# Fitting a helical minibinder to a MarR family regulator

A surface rich in arginine and lysine, with leucine and tryptophan among them, poses a mixed chemical problem. A binder must cover the nonpolar side chains while offering the neighboring charges either a partner or access to water. The site considered here, formed by loops and helices of a MarR family transcriptional regulator, is of this kind.

Target sequence: MTLIKIKRVYEDPEPTDGYRVLVDRLWPRGMKKEHLKYDAWEKGITPSSELRKWFHENPIGNWESFSAMYRKELETSEAVQDFLTKIKSYETITLLYASKEPVRNHARILQQFLETHLGES

Starting minibinder, 70 residues: DYDYYYYQIQLELEEISDEIDDARARGDRDALRDAKRRFGAVLRRAFRYYKYSDEFDGFAFLYDYYMRDQ

The binder meets the site with helices 1 and 3. Each step makes one or more swaps in the parent, meaning the best design so far. All structures and binding outcomes described here are computed, and none is measured.

## Step 1: L62F

Binder L62, in helix 3, rests against target L26 and W27. The swap to phenylalanine is predicted to reduce affinity, and the parent stays. No reliable bound arrangement emerges, so the idea that the ring is too bulky here remains an inference.

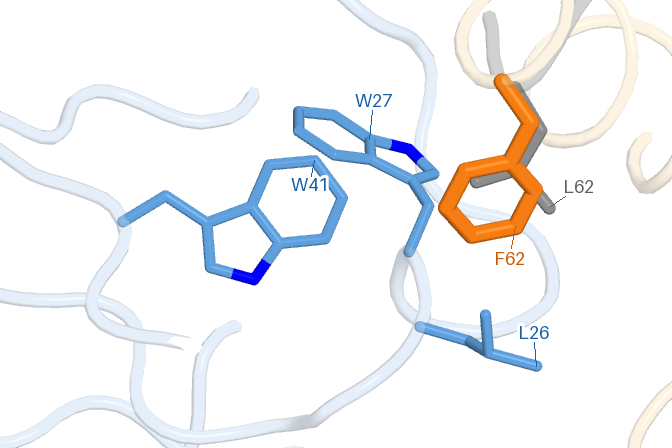
Binder swap L62F beside target L26, W27 and W41, with the old side chain gray, the new one orange and target residues blue. Only one of the repeated predictions is pictured each time, with dashes for its possible hydrogen bonds; only those that persist from model to model count as bonds in the text.

## Step 2: Y6Q and L13I

In helix 1, binder Y6 lies against target R29, and L13 grazes target L26. Following Y6Q and L13I, the complex is predicted to be less stable, and both are dropped. The binder cannot be placed with confidence. Losing an aromatic face against arginine may matter, but the swaps cannot be judged separately.

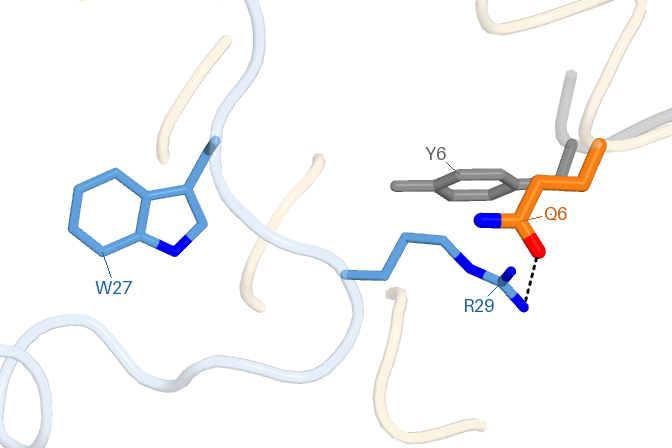
Binder swap Y6Q beside target W27 and R29.

## Step 3: D18Q and F47L

Binder D18, in helix 1, forms a salt bridge with target R25 and a hydrogen bond to target S49. Binder F47, in helix 2, has no lasting contact with the target. Per the model, D18Q with F47L probably enhances recognition greatly, and this design becomes the parent.

Q18 lies against target R25 and S48 and hydrogen-bonds to the backbone of S49, while binder L13 settles onto target L26. L47 stays off the interface. Glutamine's longer reach plausibly suits this spot, although an effect of F47L on the binder's own fold cannot be excluded.

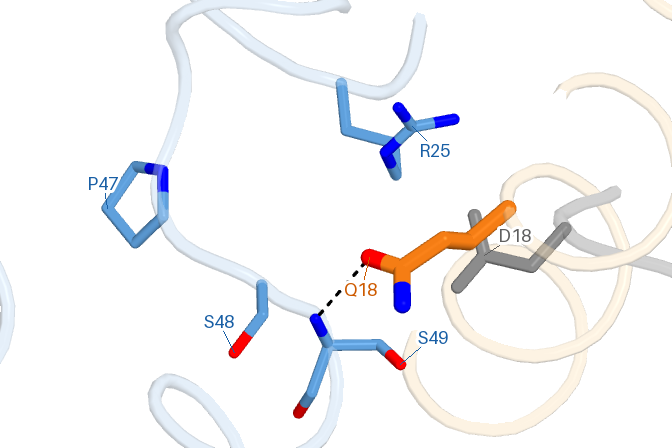
Binder swap D18Q beside target R25, P47, S48 and S49.

## Step 4: E15S and F61A

Binder E15, in helix 1, pairs with the charge of target K53, while F61, in helix 3, nestles among target W27, K33 and W41. In the prediction, E15S with F61A seems to hurt binding severely, and neither is kept.

S15 only brushes target S49, and A61 retains only target W27. Other contacts rearrange, including loss of the salt bridge from binder D21 to target K43. Stripping both an aromatic anchor and a charge pair likely explains the decline, in unknown shares.

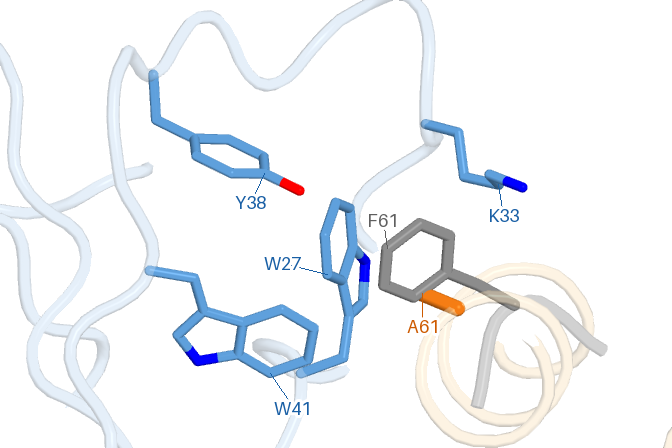
Binder swap F61A beside target W27, K33, Y38 and W41.

## Step 5: L11F and R48E

Binder L11, in helix 1, just reaches target K53, and binder R48, in helix 2, makes no persistent target contact. The computed verdict on L11F with R48E is reduced affinity, so the parent stands. F11 spreads over target R52, K53 and H56, while E48 remains unengaged. The added contacts do not explain the decline.

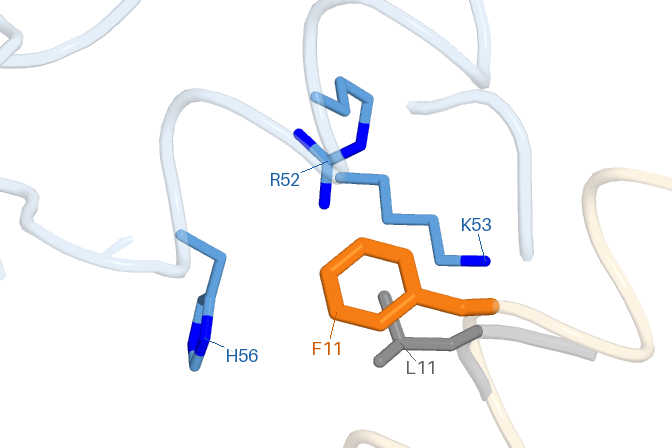
Binder swap L11F beside target R52, K53 and H56.

## Step 6: L11F

The same leucine, lightly touching target K53, is now swapped by itself. Following L11F, the modelled complex is less stable, and leucine stays.

The ring again meets target R52, K53 and H56, but binder Y7 loses its hold on H56. The binder's rings may compete for that surface in this parent. R48E is evidently not needed to produce a decline.

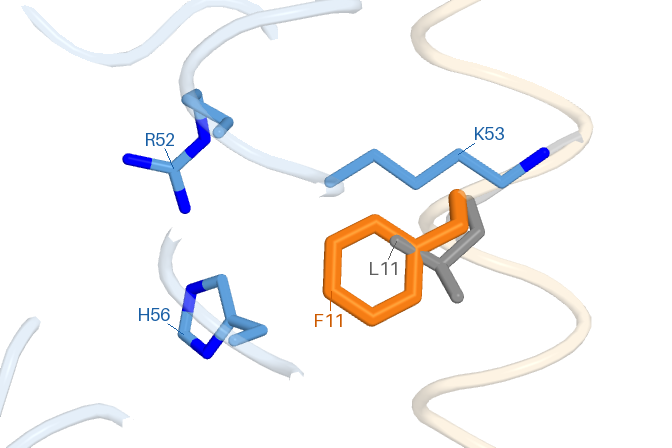
The lone binder swap L11F with target R52, K53 and H56.

## Step 7: E55D and F61Y

In helix 3, binder E55 lies along target R29 and forms a salt bridge with it, while F61 contacts target W27, K33 and W41. Per the model, E55D with F61Y probably impairs recognition, and the pair is set aside.

Both new residues keep those partners, and Y61 adds a hydrogen bond to target Y38. In helix 1, however, binder Q10 loses its packing against target L26, as does E14 against target R25 and R52. Either conservative swap may shift the binder enough to loosen contacts elsewhere.

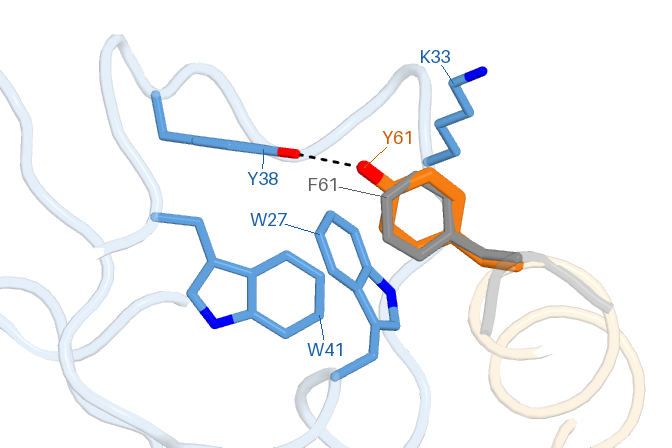
Binder swap F61Y beside target W27, K33, Y38 and W41.

## Step 8: G58S

Binder G58, in helix 3, makes only glancing contact with target W27. G58S seems to help predicted binding and is carried forward.

S58 fits against target R29 and G30 and hydrogen-bonds to the G30 backbone. This single swap earns the credit, probably because a small polar side chain can engage the loop's main chain without crowding it. Replacing glycine may also steady the helix.

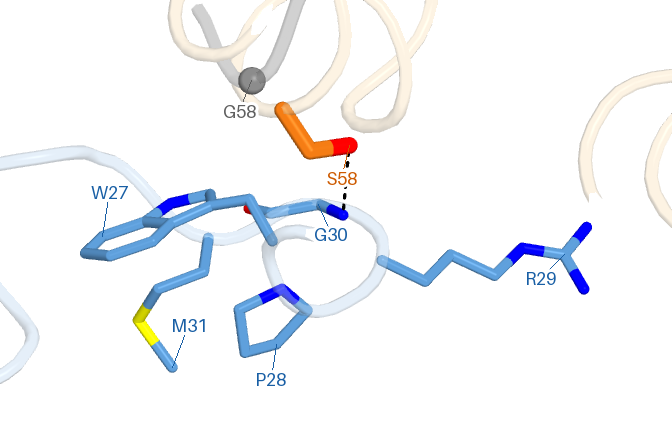
Binder swap G58S beside the target loop from W27 to M31.

## Step 9: D21F

Binder D21, in helix 1, forms salt bridges with target R25 and K43. D21F is predicted to be strongly affinity-reducing and is discarded. The model finds no dependable placement for the variant. A likely cause is that phenylalanine leaves these positive charges without their shared carboxylate.

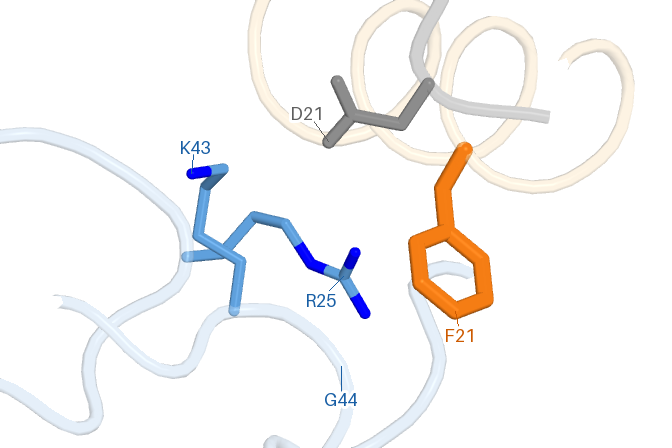
Binder swap D21F beside target R25, K43 and G44.

## Step 10: Q10R

Binder Q10, in helix 1, skims target L26 in this parent. Following Q10R, the complex is expected to be less stable, so glutamine remains.

R10 leans on target L26 and hydrogen-bonds to the backbone of W27, while binder S58 loses its packing against target G30. Bringing a positive charge toward an already basic surface may cost more than the new bond returns.

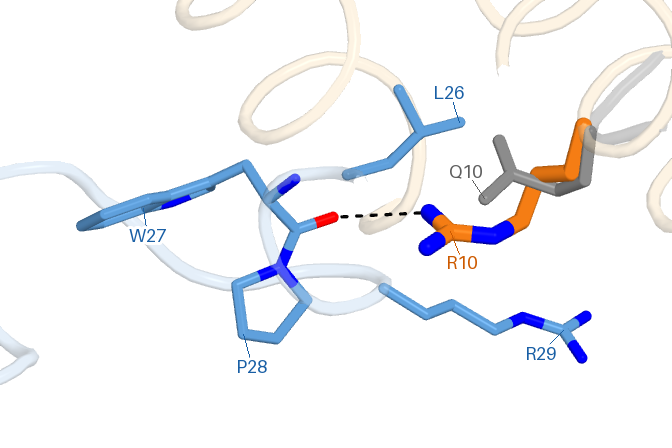
Binder swap Q10R beside target L26, W27, P28 and R29.

## Step 11: D3S and E14D

In helix 1, binder D3 forms a salt bridge with target R29. Binder E14 stretches across target R25, L26 and R52, pairing with the charge of R52. Per the model, D3S with E14D probably impairs recognition, and the parent is retained.

S3 offers R29 a hydrogen bond in place of the charge pair. D14 keeps the R52 bridge and R25 contact and gains hydrogen bonding to target S49, but no longer packs against L26 or R52. Binder S58 also eases off target G30. Either the lost charge or the shorter reach could be responsible.

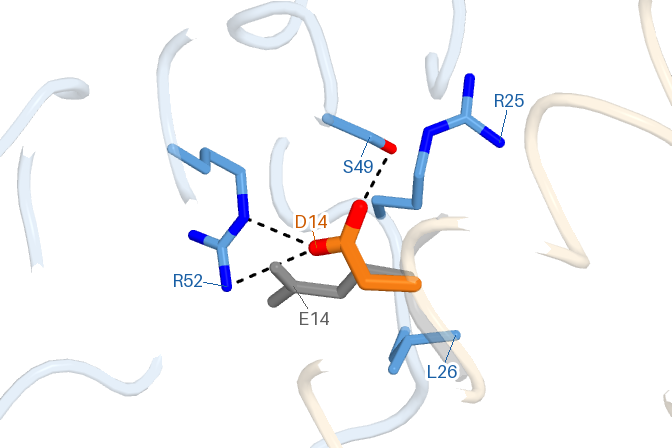
Binder swap E14D beside target R25, L26, S49 and R52.

## Step 12: D54Q

Binder D54, in helix 3, has marginal contact with target G30. D54Q seems binding-neutral in the prediction and is not adopted. Q54 sits more closely against G30, but this peripheral contact apparently adds little.

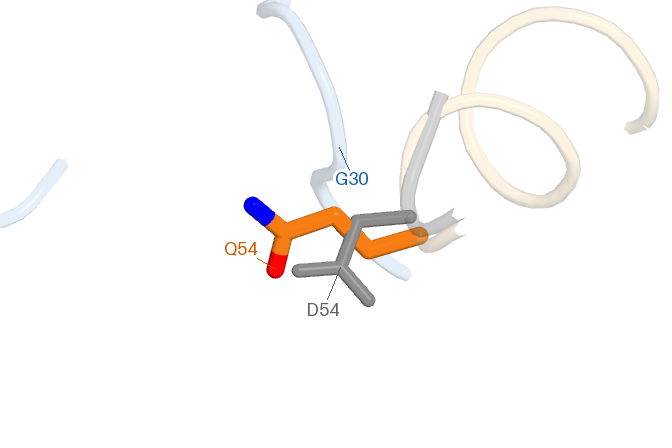
Binder swap D54Q beside target G30.

## Step 13: E14M and Q18E

In helix 1, binder E14 covers target R25, L26 and R52, with a salt bridge to the last. Binder Q18 now rests on target R25 and S49 and hydrogen-bonds to S49 and E50. E14M with Q18E is computed to enhance affinity, and both enter the parent.

M14 preserves the packing without the salt bridge. E18 keeps its contact with R25 and its bonds to the side chain and backbone of S49, but not to E50. Binder L11 gains contact with target R52, while S58 loses its packing against target G30.

Position 14 may need length and nonpolar surface more than charge, which would also fit the result with aspartate. E18 meanwhile combines glutamine's reach with a negative charge near R25. Neither swap is tested alone, so the gain belongs to the pair.

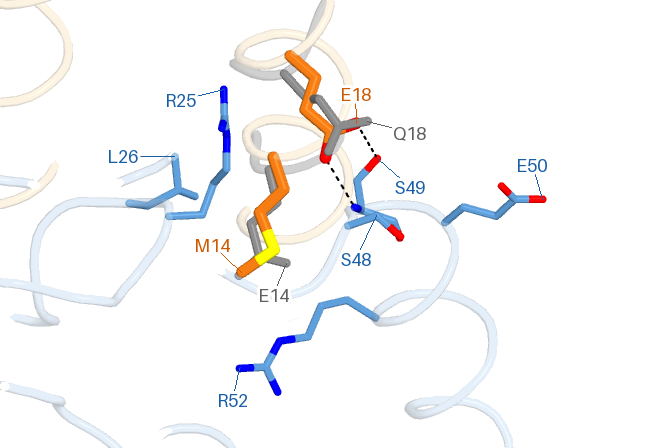
Binder swaps E14M and Q18E beside target R25, L26, S48, S49, E50 and R52.

## Step 14: Q8V and S58I

Binder Q8, in helix 1, scarcely meets target H56. Binder S58, in helix 3, adjoins target R29 and bonds to the G30 backbone. Q8V with S58I seems to hurt modelled binding badly, and both are rejected.

V8 has no sustained target contact. I58 presses against target W27 and R29 without the hydrogen bond. Binder L62 comes away from target L26 and W27, and binder D57 loses its packing against target K32. The branched isoleucine may wedge helix 3 off the loop, though Q8V could contribute.

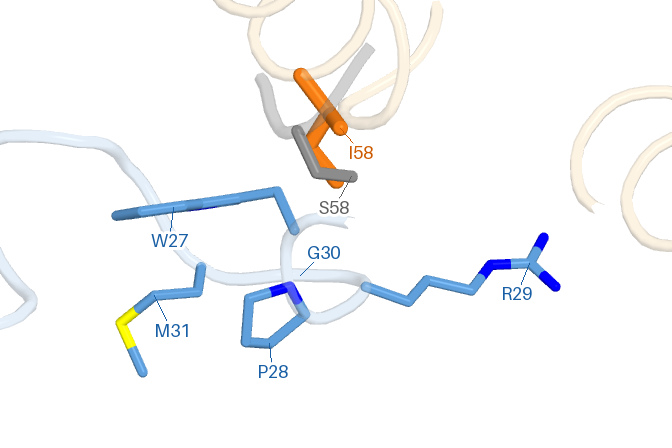
Binder swap S58I beside the target loop from W27 to M31.

## Step 15: L11F and D54P

Binder L11, in helix 1, now contacts target R52, K53 and H56, while D54, in helix 3, still grazes target G30. Following L11F and D54P, the predicted complex is about equally stable, and the parent is unchanged.

F11 has the same partners as leucine, and P54 remains at the fringe of G30. The earlier penalty for L11F is not apparent. The altered parent may accommodate the ring better, or proline may offset its cost.

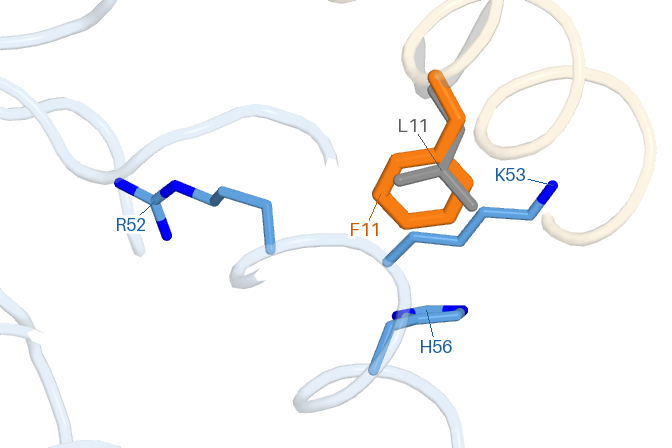
Binder swap L11F shown with target R52, K53 and H56.

## Step 16: D69E

Binder D69 lies in a loop and has no regular partner on the target. Per the model, D69E probably leaves recognition intact, and it is not taken up. E69 is likewise unengaged, as suits a neutral result. Binder L11 loses contact with target K53 at no evident cost.

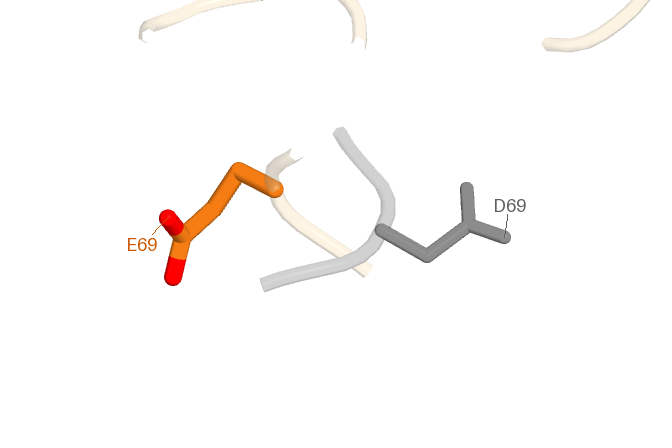
Binder swap D69E, with no target residue near enough to be drawn.

## The resulting design

The best design comes from step 13 and differs from the start by E14M, D18E (by way of glutamine), F47L and G58S. It is predicted to bind far better than the start, and its interface is modelled with confidence.

Final sequence: DYDYYYYQIQLELMEISEEIDDARARGDRDALRDAKRRFGAVLRRALRYYKYSDEFDSFAFLYDYYMRDQ

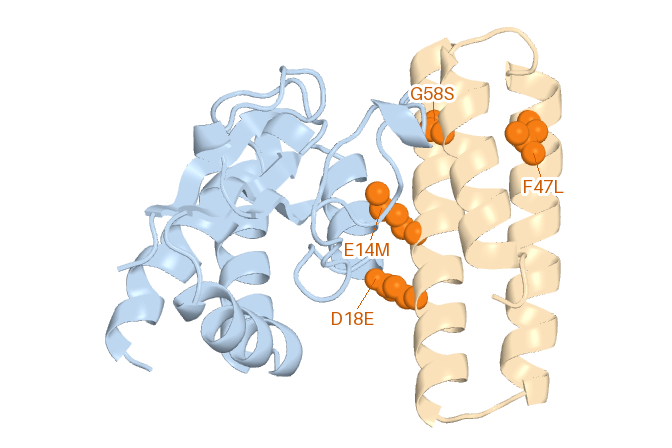
The whole final complex, with the target pale blue, the binder pale orange and side chains that differ from the start as orange spheres.

## What the target wants from a binder

The predictions favor acidic groups placed at particular basic residues. Binder D21, between target R25 and K43, has the clearest support, and the best design also retains D3 and E55 at target R29. Position 18 appears to suit glutamate or glutamine, long enough to reach the backbone of target S49.

The favored packing uses binder F61 against target W27, K33 and W41, leucine at 62 against target L26 and W27, and Y6 against target R29. At position 14, a long, flexible side chain covers target R25, L26 and R52, with methionine favored alongside E18. Leucine suffices at 11. At 58, serine supplies a small hydrogen-bonding partner for the backbone of target G30. Binder positions 54 and 69 appear tolerant of the swaps tried.

The predictions disfavor phenylalanine at binder positions 21 and 62 and arginine at 10. Paired swaps also caution against shrinking 14 or 61 and adding bulk at 58. Extra contacts alone are a poor guide, since several variants gain one locally, loosen the interface elsewhere and are predicted to bind less well.